Biochemist: What is the target, and where does the binder sit?

Target sequence: MTDLTIFYTDDDEDDLNIFTDAVESIPEKIQLLTYTGGEKLLDAIYNPPPTPHMVFLDLNMPGKNGFDVLSELRNSGENNIPVIIFSTSSEPGIIEKCRFLGANLFITKPILMKDIVKSIQHALAINWKEFVPNSNNFVYKA

Starting binder sequence: QPVFTEEELKYKINLAEREYEREQARLRSSSSSVKGLIAGIIEALKKRLKKLYRLHREARKKKKQQ

This is the structural model for those sequences.
Amino acid sequence: MTDLTIFYTDDDEDDLNIFTDAVESIPEKIQLLTYTGGEKLLDAIYNPPPTPHMVFLDLNMPGKNGFDVLSELRNSGENNIPVIIFSTSSEPGIIEKCRFLGANLFITKPILMKDIVKSIQHALAINWKEFVPNSNNFVYKA
Amino acid sequence: QPVFTEEELKYKINLAEREYEREQARLRSSSSSVKGLIAGIIEALKKRLKKLYRLHREARKKKKQQ
């Protein structure tokens, strides 16, 4: 069985550590790599191995923010990697901007550890080859 | 200041998570005059939960070493 590889980028180290704890509680074997900024994430994607099966991406980062990263990924040769926005923002304009830019899923970042686990498990259960984002399935809120 | 065990921290986390859920529900059903107060309580609970998760992670690491 091939382990799943997840990349997660967030400038908040507490959020990175909490996400790591959540992944460790999930029974599937997951290789999690965390990055503190958008440029480090992009560098890792462009210099495999490993290649991520999916990317969790925070929007609000200094420097190259989540919108910048998403736009760049969708305009690159790595344009098919599933990108899950993982953000505290819930404004409809921000959500639709992410969908327009080519994000596959928008998860409203929860506070509770159990809800972070549920959010990751939701993303793991998606068959990304068949998943087409629409107004009913694009946003997940645990 | 006492150093809490992993089990004590799991209990404190459970209580804080339940309180957070109750205050979220209260915010949704409350009048506009108290929403500001409830939002403040929720923000304090978020900070407390992040601290408890960190302390619990630290306690797990110590238990693994011994």

Structural biologist: It is a Flavobacteriaceae histidine kinase, or perhaps one domain of it. The site pairs an acidic stretch with a hydrophobic patch formed by I18, I111, L112 and M113. All structures and binding effects here are computed, so experiments might show something different.

The 66-residue minibinder uses two helices. On the first, E17, Y20 and E21 gather around target L112. On the second, K46 and Y53 meet the hydrophobic patch, while K50, R57 and R60 pair with target aspartates.

Biochemist: What do the binder mutations E17→K and E21→Q do?

Structural biologist: They are predicted to be deleterious. Both glutamates originally rest on target L112, and E21 pairs with target K114. The variant has no reliable pose, though losing that charge pair may contribute.

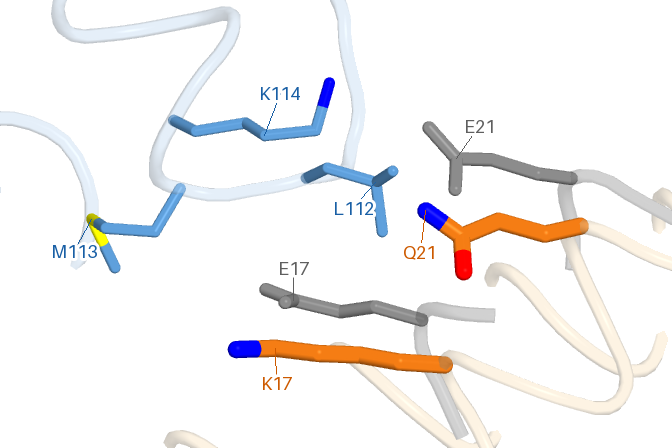
E17→K and E21→Q near target L112, M113 and K114, with old side chains gray, new ones orange and target residues blue. Throughout, dashed lines are the polar contacts of just the one model drawn; the discussion ignores those that don't recur across predictions.

Biochemist: And E17→L with R57→K?

Structural biologist: This variant is predicted to bind far more weakly. Binder R57 normally lies against target N17 and pairs with D21. Lysine keeps the charge, but without a dependable pose I cannot say which contacts survive.

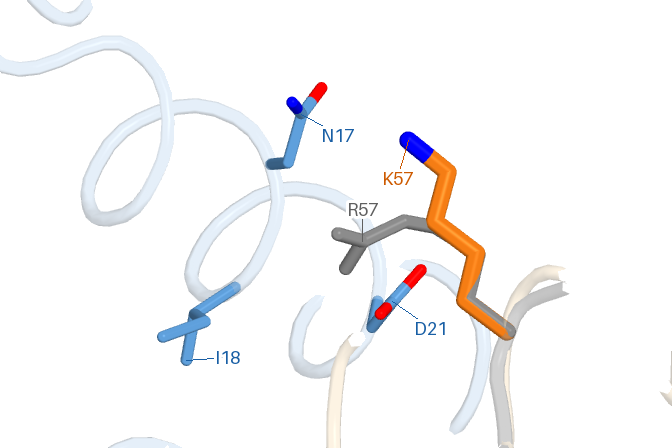
R57→K overlaid on the earlier pose, near target N17, I18 and D21.

Biochemist: What about R57→W with K64→R?

Structural biologist: That is predicted to be beneficial, and becomes the best design so far. Tryptophan trades a salt bridge for broad packing over target N17, T20 and D21. Position 64, previously unengaged, forms a salt bridge with target E24, and binder K50 and R54 gain packing against target D14. Either mutation could be responsible.

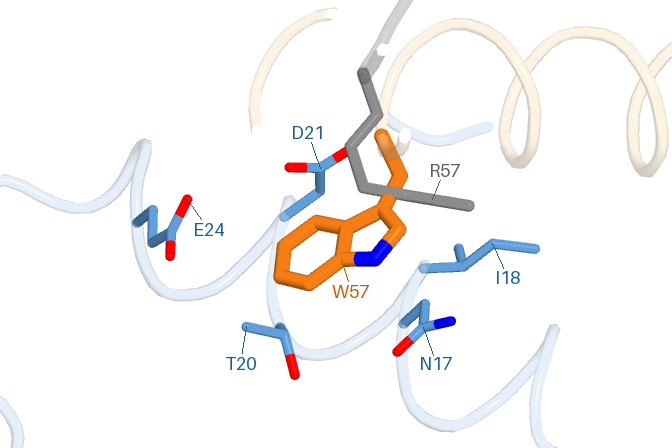
R57→W beside target N17, I18, T20, D21 and E24.

Biochemist: Building on that, E17→Q and R54→M?

Structural biologist: Predicted binding is much weaker, and the binder's placement is uncertain. Methionine cannot reproduce R54's salt bridge to target D14, which may matter, although the mutation beside target L112 could too.

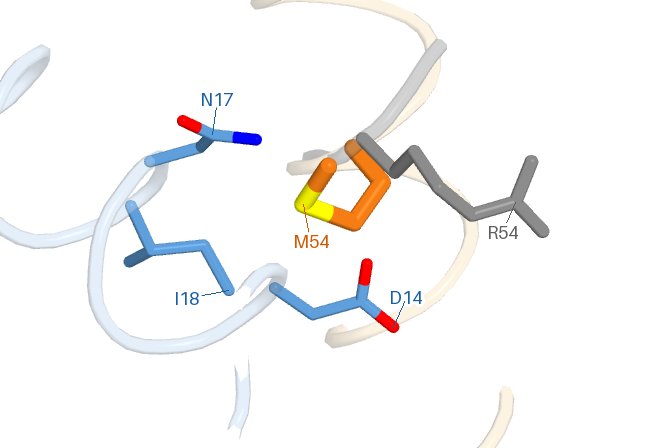
R54→M near target D14, N17 and I18.

Biochemist: How do L49→M and Y53→E fare?

Structural biologist: They are predicted to be strongly deleterious, with no clear pose. Binder L49 only grazes the target, but Y53 nestles against target I18 and M113 and hydrogen-bonds to the M113 backbone. A carboxylate probably suits that greasy spot poorly.

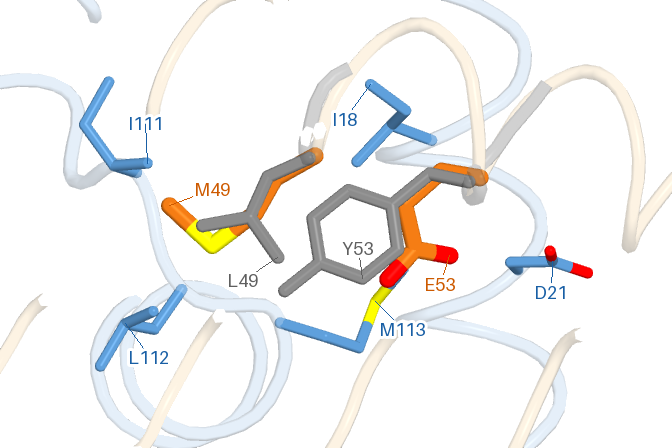
Y53→E and L49→M overlaid on the earlier pose, near target I18, I111, L112 and M113.

Biochemist: E17→I with K50→R?

Structural biologist: The pair is predicted to bind more weakly. Isoleucine still touches target L112. Arginine preserves the salt bridges to target D12 and D15 but loses packing against D14, a small difference that may not explain the result.

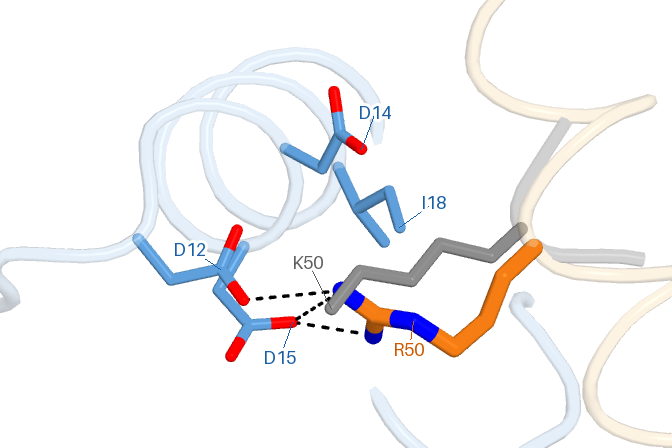
K50→R beside target D12, D14, D15 and I18.

Biochemist: Suppose E17→I comes with L49→V instead?

Structural biologist: That is also predicted to be deleterious. Valine gains packing against target I111, but binder Y20 loses I111 and binder E21 stops packing against target L112. The new contact seems to come at its neighbours' expense.

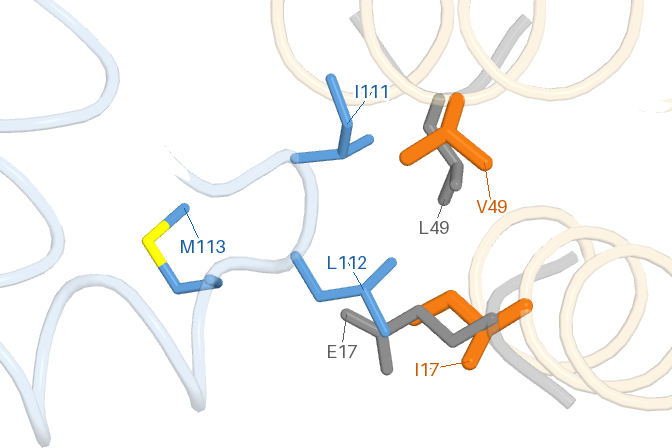
E17→I and L49→V near target I111, L112 and M113.

Biochemist: What happens with Y53→N and R54→Y?

Structural biologist: Predicted binding falls sharply. The variant removes both the ring against target I18 and M113 and the charge facing target D14. Either loss is a plausible cause, but the new contacts cannot be modelled reliably.

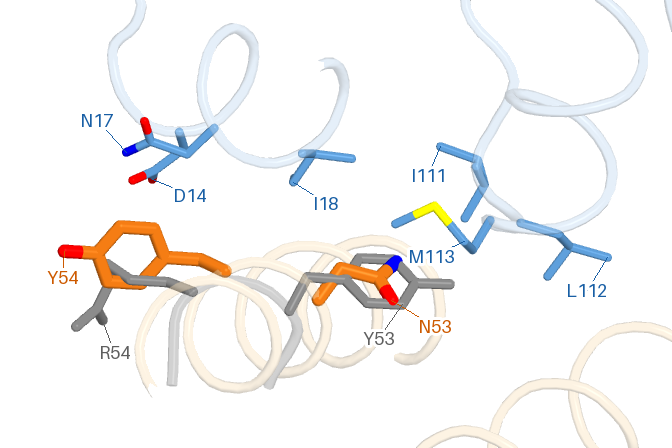
Y53→N and R54→Y near target D14, N17, I18 and M113.

Biochemist: And Y53→S with R64→L?

Structural biologist: It is predicted to bind more weakly. Serine keeps the hydrogen bond to target M113 and touches L112, but loses the tyrosine's packing, while leucine gives up target E24. The binder shifts, gaining contacts through R54 and W57, while its Y20 and E21 leave target L112 and the bridge to target K114 breaks.

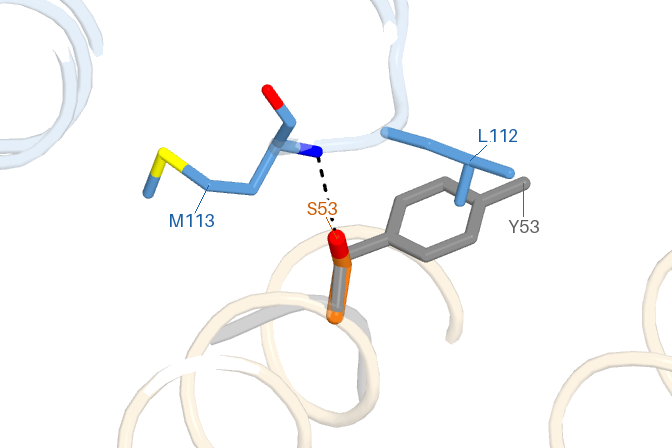
Y53→S near target L112 and M113, with the old binder overlaid on the new pose.

Biochemist: Y20→L together with K50→A?

Structural biologist: A strongly deleterious effect is predicted, and no convincing pose emerges. Binder Y20 ordinarily covers target I111 and L112, while K50 bridges target D12 and D15. Alanine probably leaves those acids without a partner.

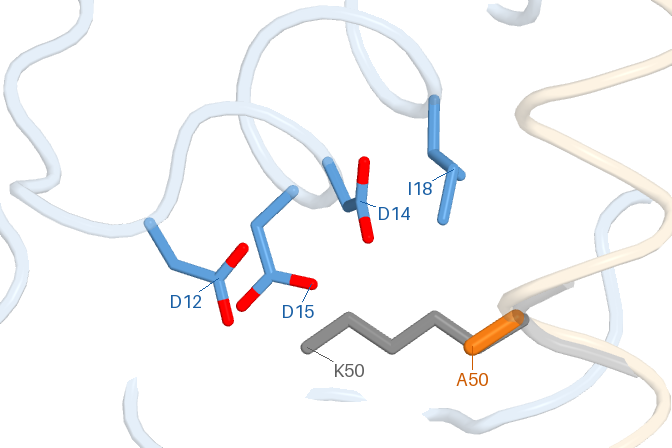
K50→A overlaid on the earlier pose, near target D12, D14, D15 and I18.

Biochemist: What of E21→Q with L49→Y?

Structural biologist: Weaker binding is predicted. The new tyrosine lies against target I111 and L112 and hydrogen-bonds to the M113 backbone, but binder Y53 loses that same bond and engages target D21. Glutamine also forfeits the bridge to target K114, so the losses apparently outweigh the gains.

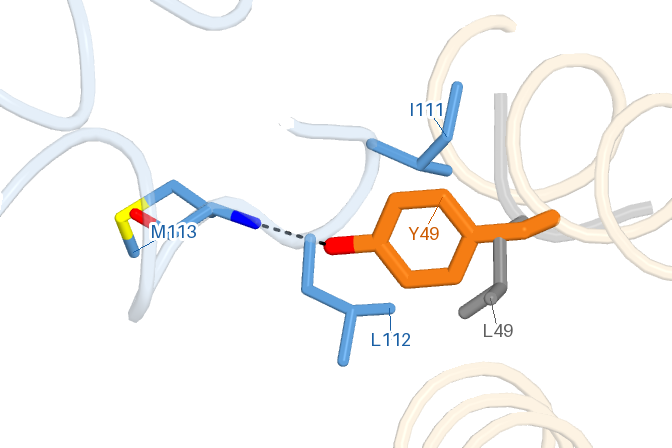
L49→Y beside target I111, L112 and M113.

Biochemist: And combining E17→K with K50→A?

Structural biologist: That variant is predicted to bind far more weakly, and cannot be placed with confidence. Again the charge facing target D12 and D15 is gone, though neither alanine variant isolates its effect.

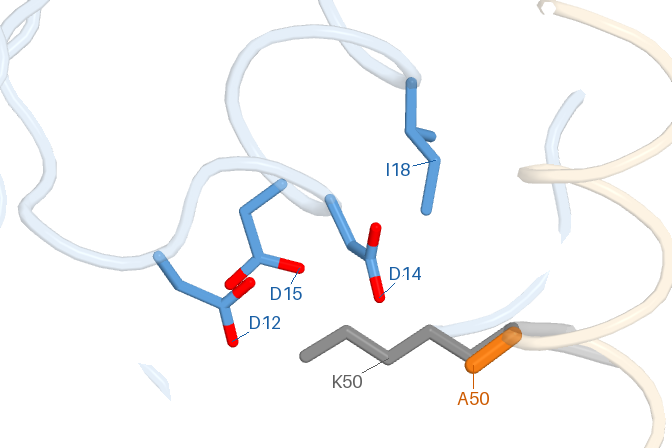
K50→A superimposed on the earlier pose, beside target D12, D14, D15 and I18.

Biochemist: How about Y20→L and R60→W?

Structural biologist: They are predicted to be highly deleterious. In the best design so far, R60 pairs with target D21 and E24, which tryptophan cannot do. Leucine may also cover target I111 and L112 less well, but the pose is unresolved.

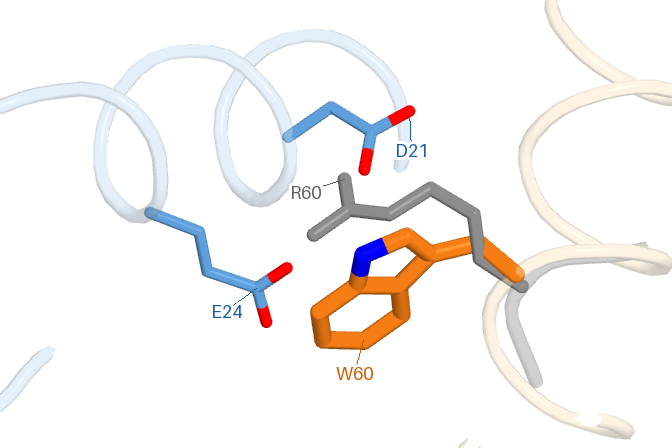
R60→W overlaid on the earlier pose, near target D21 and E24.

Biochemist: E21→S with K46→Y?

Structural biologist: This is predicted to be deleterious. Tyrosine touches target I111 as lysine does. The short serine hardly reaches target L112 and loses the bridge to K114, which looks the likelier cost.

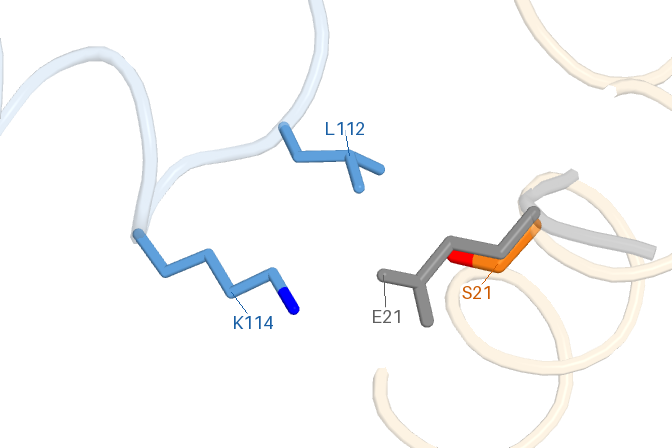
E21→S near target L112 and K114.

Biochemist: What do I41→R and K61→E do?

Structural biologist: The variant is predicted to bind more tightly, so it is now the best design so far. Both positions are on the second helix, and neither makes lasting contact with the target before or after. The contacts do not explain this gain.

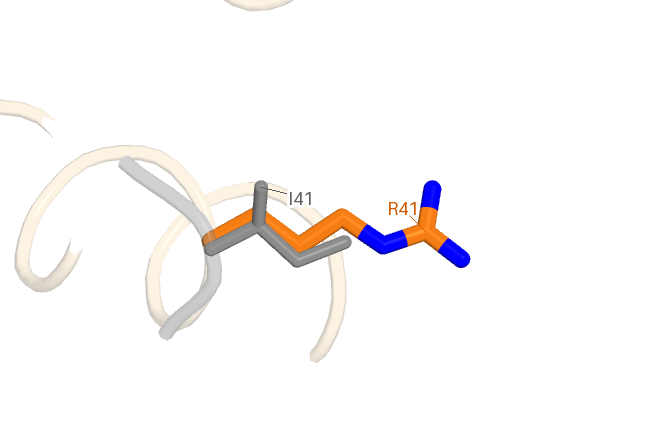
I41→R, with no target residue close enough to be drawn.

Biochemist: From there, K46→M and W57→T?

Structural biologist: Much weaker binding is predicted. Methionine maintains contact with target I111. Threonine hydrogen-bonds to target D21 but gives up tryptophan's packing against target N17 and T20, suggesting that the bond alone is a poor substitute.

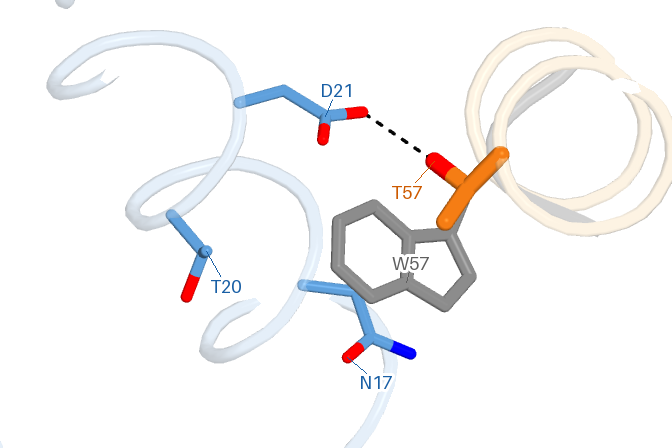
W57→T beside target N17, T20 and D21.

Biochemist: And E21→R with K46→R?

Structural biologist: That pair is predicted to be strongly deleterious. Position 46 still meets target I111, but R21 only brushes target L112 and K114. Replacing a salt bridge with two like charges probably hurts.

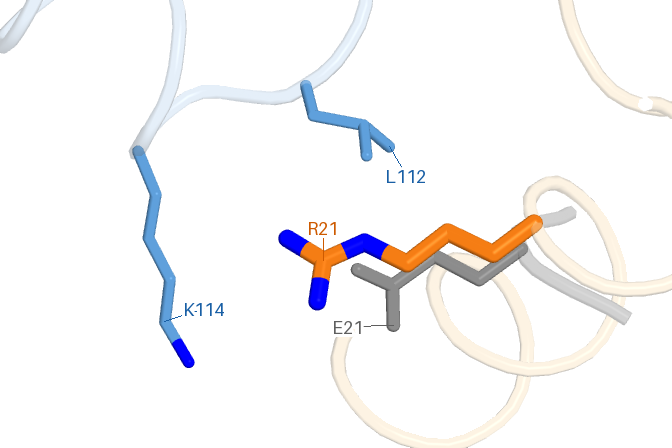
E21→R near target L112 and K114.

Biochemist: What about K10→N with W57→H?

Structural biologist: It is predicted to be beneficial, and both mutations are kept. Binder position 10 has no steady target contact either way. Histidine loses target T20 but rests against N17 and D21 and hydrogen-bonds to D21, while binder Y53 adds contact with target L112. Combining packing with a hydrogen bond may be the advantage.

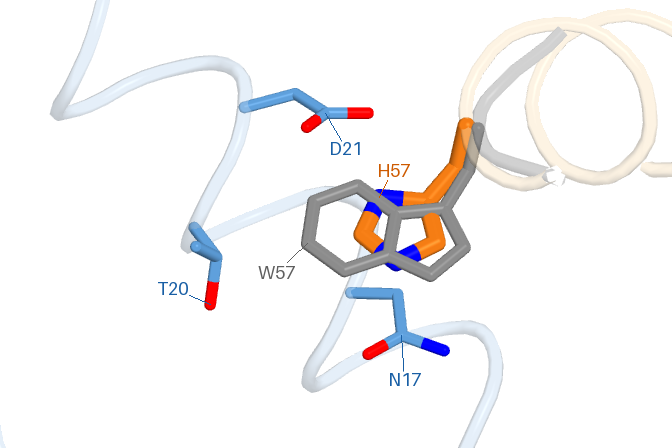
W57→H beside target N17, T20 and D21.

Biochemist: Which design is best overall?

Structural biologist: That one, which is predicted to bind far more tightly than the start. It carries K10→N, I41→R, R57→H, K61→E and K64→R.

Final sequence: QPVFTEEELNYKINLAEREYEREQARLRSSSSSVKGLIAGRIEALKKRLKKLYRLHHEAREKKRQQ

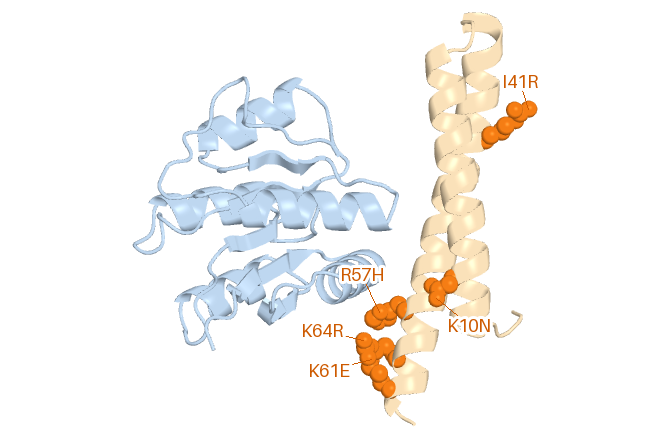
The final complex, with the target pale blue, the binder pale orange and side chains that differ from the start as orange spheres.

Biochemist: So what does this target want from a binder?

Structural biologist: The predictions favor aromatic packing on the hydrophobic patch and positive charges along the acidic stretch, although paired mutations leave individual roles inferred. Binder Y20 covers target I111 and L112, supported by binder E17 and K46. Binder Y53 meets target I18, L112 and M113 and adds a backbone hydrogen bond.

Among the charges, binder K50 pairs with target D12 and D15, R54 with target D14, R60 with target D21 and E24, and R64 with target E24. Binder position 21 does best as glutamate, facing target K114. At 57, the predictions favor a ring that can both pack and hydrogen-bond to target D21.

They argue against removing or reversing those charges, shrinking either tyrosine, or putting threonine at 57. Every variant replacing binder E17, K46 or L49 is also predicted to bind more weakly, even when it gains a contact.